The target is a type II toxin-antitoxin toxin of the RelE/ParE family, from the DPANN group of archaea. The site of interest combines β-strands with the adjoining helices and a short loop. The binder is a 68-residue minibinder.

Target sequence: MSYQLKWSNLALESLEKLPFEIAERILKKLDQVKENPKHFIEGLVGLDFKKVRVGDYRVLVDLLENEKIIAIRDLGHRKNIYKKYKTD

Starting binder: QSYVIISSSEALAILSYLYALRELEAEERAGGGATREERRRRRRRIGRRFAPHVHSIRKLFFFLEEEQ

Predicted complex (target, then binder):
């Protein structure tokens, strides 16, 4: 029994704006992640959601173990993605 | 925050469709030598190529519009 991916509107908008090759890599990585989520999903210091690394990009997720759901909140380049979730 | 369940293959097909349209529009904007008839033919080819995904494409567009 594998996890399901649920996509927020924000995450889909972010995916749509990426270069195609990057978006494809992210999608392929997420197929791996849902078969073995704890191997790939990492915690974040000071934030209540987690991440998946895809090259220079990060996919921000909630892991809902009881429901077997990976909820994709947002994604973006590592240099930019955290700015809206952390105050200066 | 609302969510939608879309498979990776559905997402990839939708992205491929959007990229094909964006590339065609960029060529038109750059003033390429293609005739109006040739541009219409290209658009019809893109439409036929992705016709099997039309339901998934509409689902995603409705979801994105609802969040605006």
């Amino acid at each position: 029994m594998s996890y399901q991916l649920k996509w927020s509107n924000l995450a889909l908008e972010s995916l749509e704006k990426l270069p195609f090759e990057i978006a494809e890599r992210i999608l392929k990585k997420l197929d791996q992640v849902k078969e073995n989520p704890k191997h790939f999903i990492e915690g974040l210091v000071g934030l209540d959601f987690k991440k998946v690394r895809v090259g220079d990009y990060r996919v921000l997720v909630d892991l809902l173990e009881n429901e077997k759901i990976i909820a994709i909140r947002d994604l973006g380049h590592r240099k930019n993605i955290y700015k809206k979730y952390k105050t200066d | 925050q609302s969510y939608v369940i879309i498979s990776s293959s559905e997402a990839l097909a939708i992205l491929s469709y959007l990229y094909a349209l964006r590339e065609l529009e960029a060529e038109e904007r750059a003033g390429g030598g293609a005739t109006r008839e040739e541009r219409r033919r290209r658009r019809r080819r893109i439409g036929r190529r992705f016709a099997p995904h039309v339901h998934s494409i509409r689902k995603l567009f409705f979801f994105l519009e609802e969040e605006q």

All structures and outcomes here reflect how a prediction model sees the interface, and none is measured. Each variant makes a replacement in the template, the best binder so far, and is compared with it.

Y3F removes a hydroxyl from the binder's first strand. The starting design cannot be placed reliably on the target, so the partners of Y3 are unknown. The prediction puts Y3F level with the template. Its placement is also uncertain, leaving no contacts to interpret.

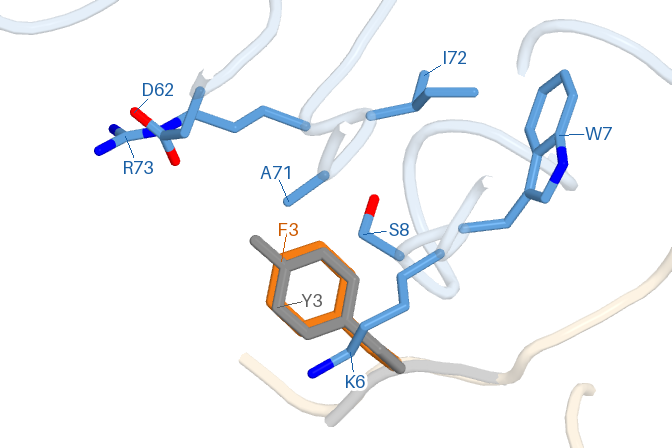
Y3F with target K6, W7, S8, A71, I72 and R73; close-ups show the old side chain in gray, the new one in orange and target residues in blue. Here and below, any dashes link polar atoms that lie close in one sampled model; the discussion ignores those that don't recur across predictions.

S8W exchanges a small polar residue in binder helix 1, also without assignable contacts, for a large aromatic one. The sequence containing S8W is predicted to bind more loosely. No dependable binding mode emerges, so contacts cannot explain the drop.

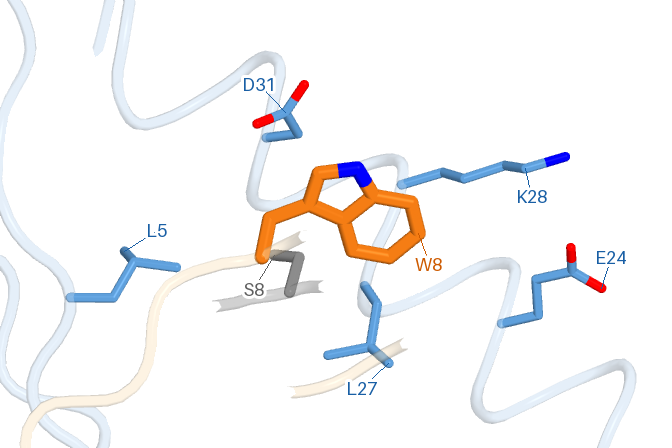
S8W with target L5, E24, L27, K28 and D31.

Y3W enlarges the ring at strand position 3, where the tyrosine has no established partners. Once it is introduced, the design becomes a tighter binder in the model, and this variant becomes the template. The complex is now well defined, with W3 lying against target K6, W7, S8, A71, I72 and R73. The broad indole probably spans these two strand segments better than the single ring of tyrosine or phenylalanine.

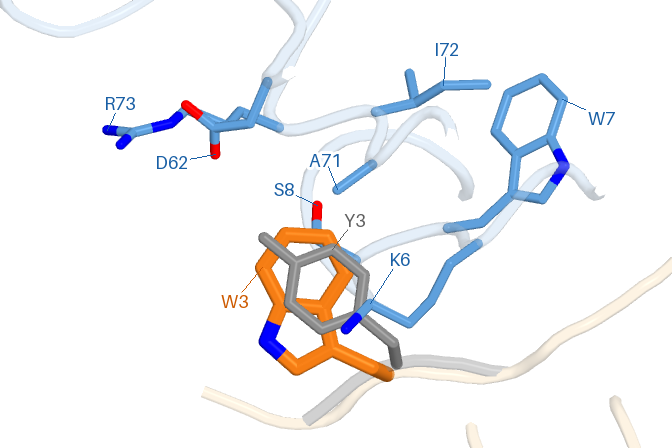
Y3W with target K6, W7, S8, A71, I72 and R73.

S2Q lengthens a residue in the binder's N-terminal loop whose backbone hydrogen-bonds to the backbone of target N9. The computed interface is likely about as good as the template's. Q2 keeps the bond, as expected for an interaction between main-chain atoms.

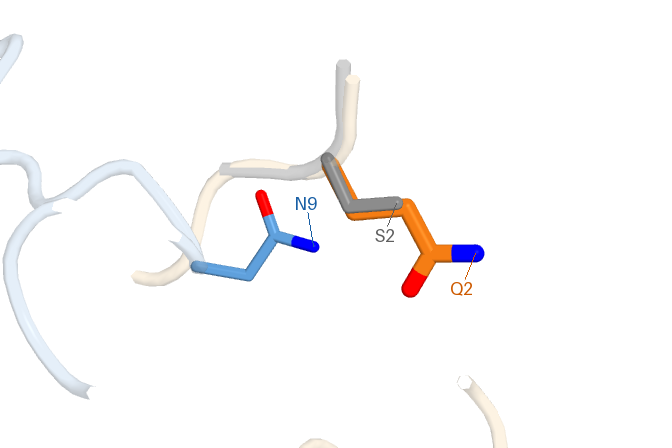
S2Q with target N9.

E67A trims a glutamate in binder helix 3 that both touches and hydrogen-bonds to target N9. In the prediction, the variant looks like a better binder than the template, and it is carried forward. A67 still rests on N9 without the hydrogen bond, while binder L18 loses contact with target E16. Lost contacts do not explain a gain, but alanine may help by favoring the helix or by removing a charge that is costly to bury.

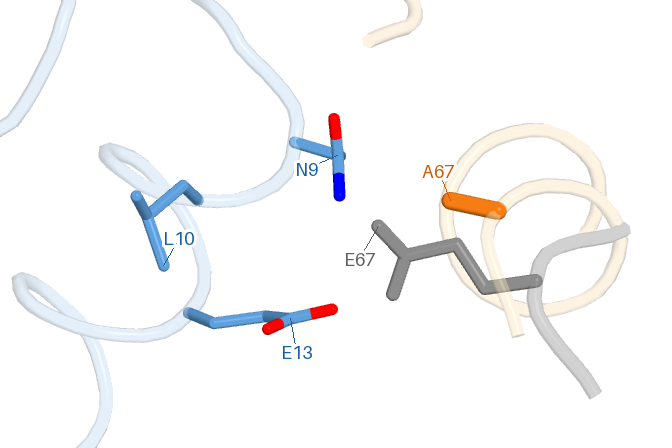
E67A with target N9, L10 and E13.

I6F puts an aromatic ring in the binder's first strand, where the isoleucine leans on target W7. The variant shows essentially unchanged predicted binding. F6 touches target W7 and L12 and makes a backbone hydrogen bond to W7. Elsewhere, binder S8 reaches target L27, and binder Q1 loses its hydrogen bond to target S8. These changes may offset one another.

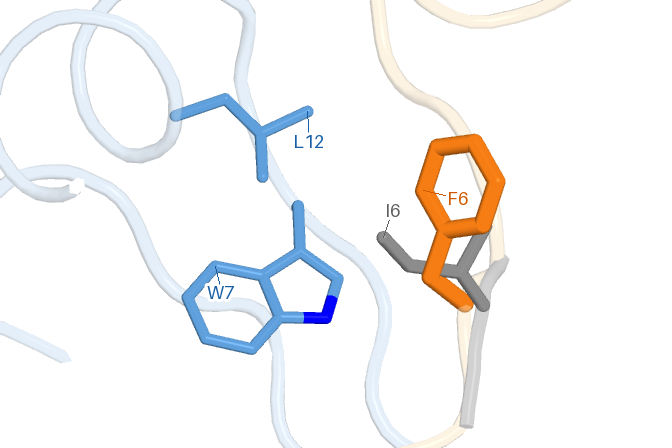
I6F with target W7 and L12.

S2M places a hydrophobic side chain on the loop residue that holds target N9 through backbone hydrogen bonds. The model ranks it alongside the template. Those bonds persist, and binder I6 gains a backbone hydrogen bond to target W7. The side chain at position 2 seems to contribute little.

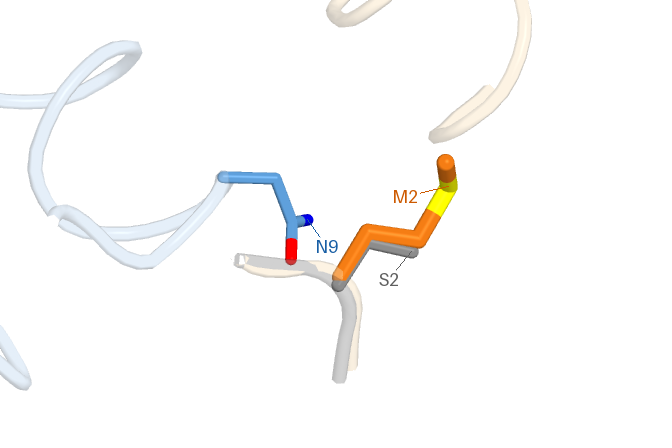
S2M with target N9.

A11Q introduces a longer, polar side chain in helix 1, where the alanine sits against target L27. This sequence is expected to bind more loosely than the template. The binder no longer has a reliable placement, suggesting that this nonpolar contact has no room for glutamine or no partner for its amide.

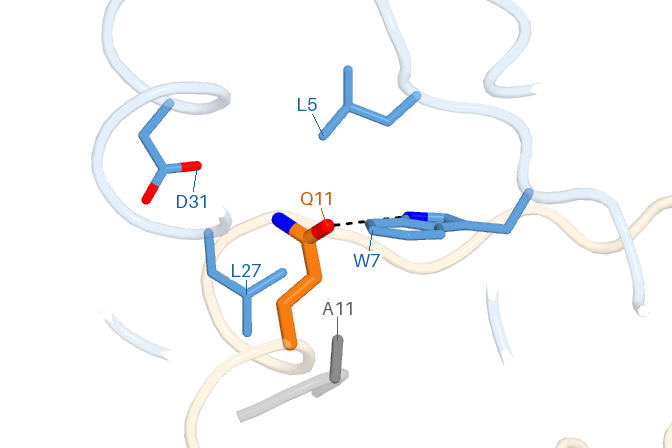
A11Q with target L5, W7, L27 and D31.

V4F enlarges a strand residue that pairs, backbone to backbone, with target W7. With V4F in place, the design becomes a weaker predicted binder. F4 keeps the pairing and reaches target L12, and binder I5 picks up target Q4. However, the hydrogen bonds from binder Q1 to target S8 and from binder S2 to target N9 disappear. The ring probably displaces the binder's N-terminus, costing more than the added packing returns.

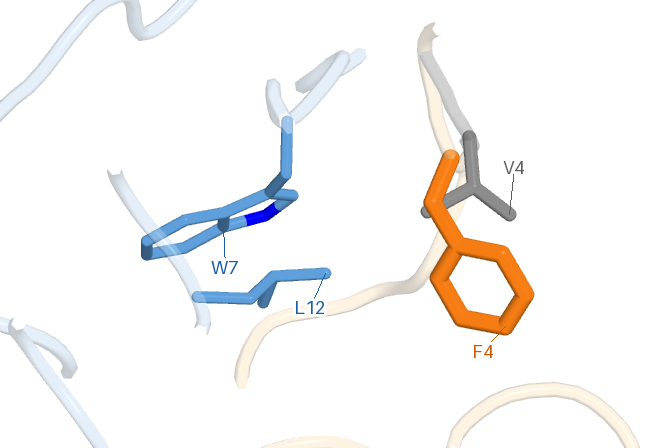
V4F with target W7 and L12.

S2K brings a positive charge to the loop position whose backbone bonds to target N9. Its modelled interface is likely on a par with the template's. The bonds survive, and new contacts from binder I5 to target Q4 and from binder L18 to target E16 bring no evident benefit. Serine, glutamine, methionine and lysine all behave alike here, consistent with a position that works through its backbone.

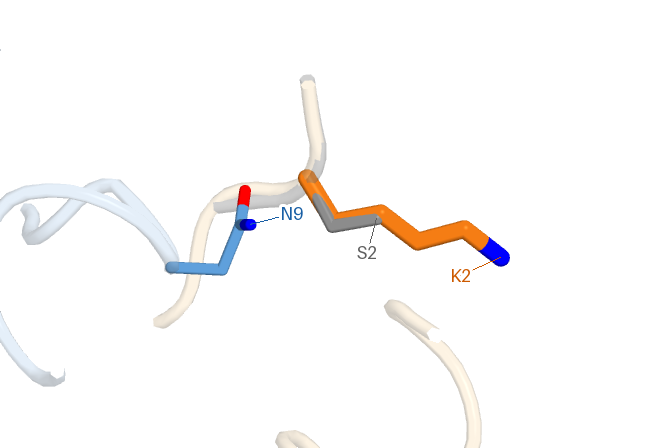
S2K with target N9.

R22M replaces a helix 1 arginine that forms a salt bridge with target E16 and hydrogen-bonds to its backbone. The variant shows poorer computed binding. M22 finds no lasting partner on the target, although binder L18 now touches E16 and binder I6 gains a backbone hydrogen bond to target W7. Methionine has neither the charge nor the side-chain donors of arginine, which likely accounts for the loss.

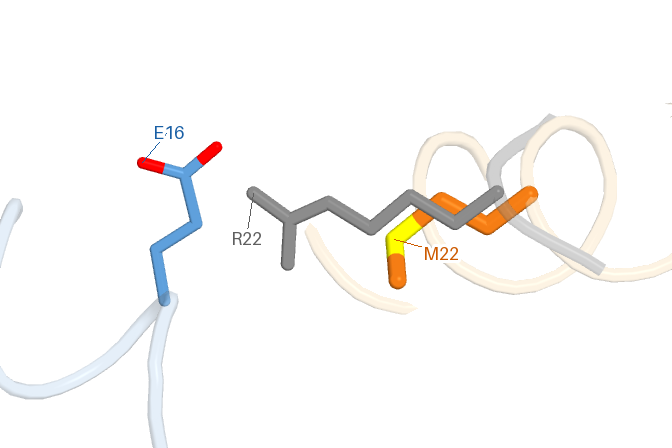
R22M with target E16.

F63S removes a helix 3 ring that covers target S8, N9 and L12. The calculation places it below the template. The binder's position becomes uncertain, plausibly because serine cannot supply the nonpolar surface that seats this helix.

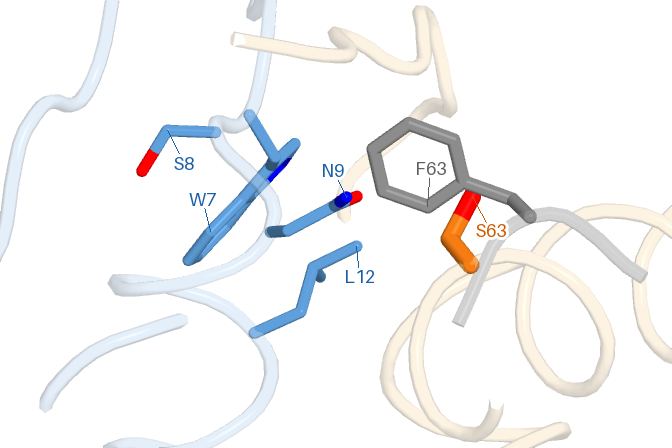
F63S with target W7, S8, N9 and L12.

L15Q puts an amide in binder helix 1, where the leucine lies against the target's L15 and E16. The sequence containing it binds more loosely in the model. Q15 contacts target L15 and F20, and binder L18 meets target E16, but binder Y19 loses its hydrogen bonds to the backbone of target E16 and L18. Glutamine probably suits this hydrophobic patch poorly and may shift the next turn of the helix.

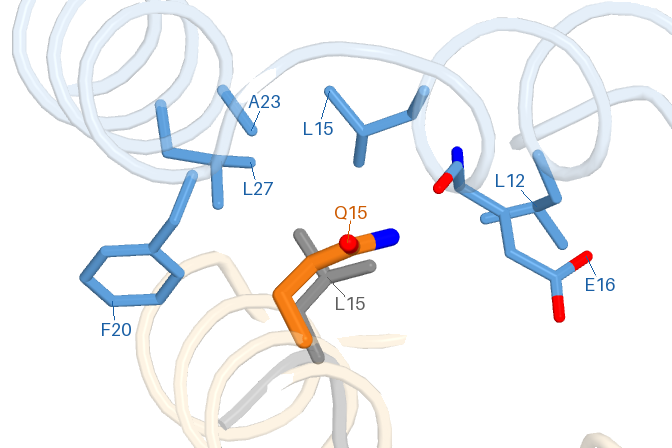
Binder L15Q with target L12, L15, E16, F20, A23 and L27.

F63Y adds a hydroxyl to the helix 3 ring lying on target S8, N9 and L12. Once it is introduced, the predicted binding becomes far weaker. No reliable complex remains to inspect, but the hydroxyl may be crowded or buried without a partner. Together with F63S, this suggests that the position needs both the right size and a nonpolar tip.

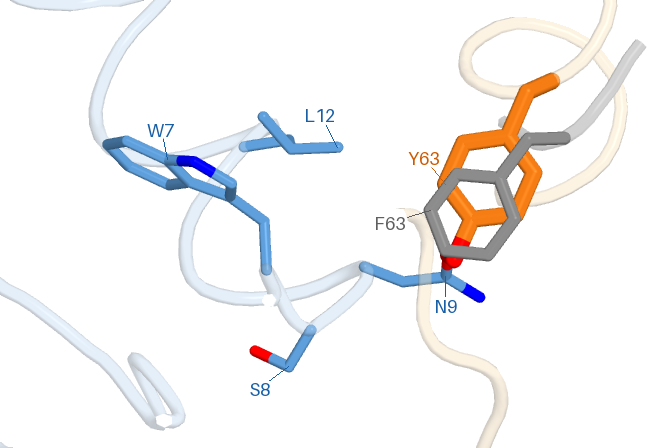
F63Y with target W7, S8, N9 and L12.

L64Q changes a helix 3 leucine that only grazes target N9, L12, E13 and E16. The predicted interface is likely worse than the template's. Q64 hydrogen-bonds to target E16, but binder R22 loses its salt bridge to that residue, and binder S2 loses a backbone hydrogen bond to target N9. The glutamine may draw E16 away from a more valuable partner.

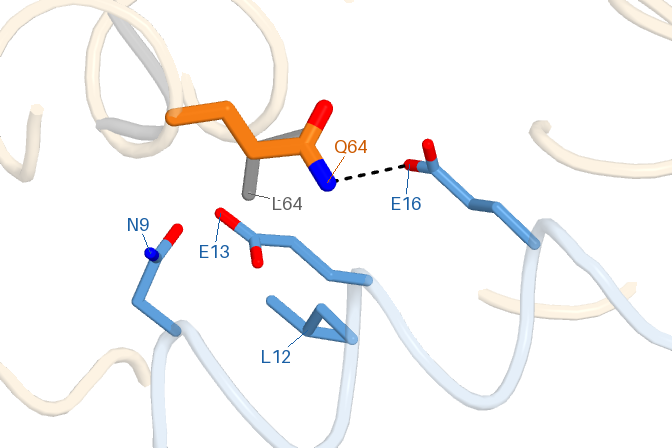
L64Q with target N9, L12, E13 and E16.

L60Y places a phenol ring in helix 3, where the leucine contacts target L12. In the model, the variant looks like a far better binder, and it becomes the template. Y60 keeps the L12 contact and hydrogen-bonds to target E16, with the R22 salt bridge intact. Binder I6 trades its packing against target W7 for backbone hydrogen bonds to target L5 and W7. Binder L18 regains target E16, while binder Q1 loses its hydrogen bond to target S8. Tyrosine seems to match adjacent nonpolar and charged residues, and the extended strand pairing may add to the gain.

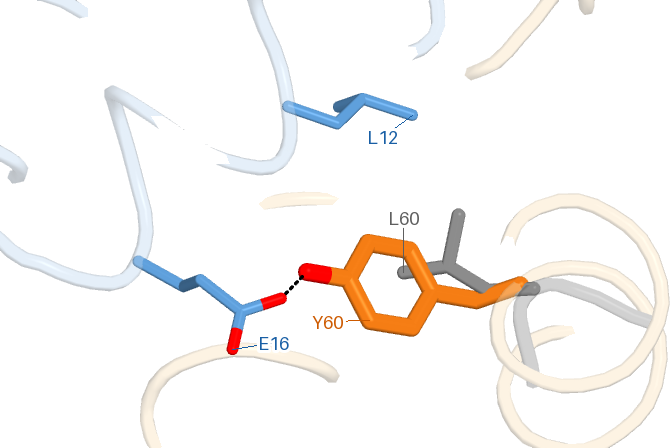
L60Y with target L12 and E16.

The best design overall carries Y3W, E67A and L60Y. It is predicted to bind far better than the starting design, with a confidently modelled interface.

Final binder: QSWVIISSSEALAILSYLYALRELEAEERAGGGATREERRRRRRRIGRRFAPHVHSIRKYFFFLEEAQ

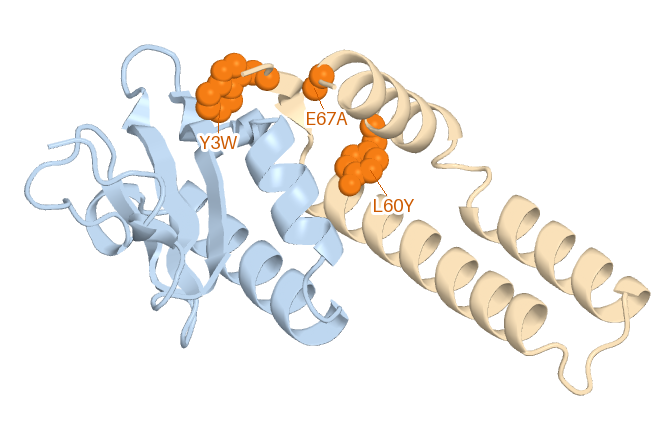
The whole final complex, with the target in pale blue, the binder in pale orange and the side chains that differ from the start as orange spheres.

The predictions favor a binder that pairs its backbone with target L5, W7 and N9, here through binder positions 6, 4 and 2, and lays a tryptophan at position 3 across the target's strands. Position 2 accepts varied side chains and position 6 tolerates phenylalanine, whereas position 4 does better with valine than with that ring.

On the target's helices, the predictions favor nonpolar packing from a small alanine at binder position 11, leucine at 15 and phenylalanine at 63. Target E16 is best served by arginine at 22 together with tyrosine at 60, whose ring also covers target L12. Beside target N9, alanine is preferred to glutamate at 67.

The changes to avoid, according to the model, are polar replacements at binder positions 11, 15 and 63, loss of the arginine at 22, and a glutamine at 64 that may compete for target E16. Tryptophan at binder position 8 is also disfavored, though it is tried only in the starting design. An added contact appears most useful when it preserves both the backbone pairing and the salt bridge.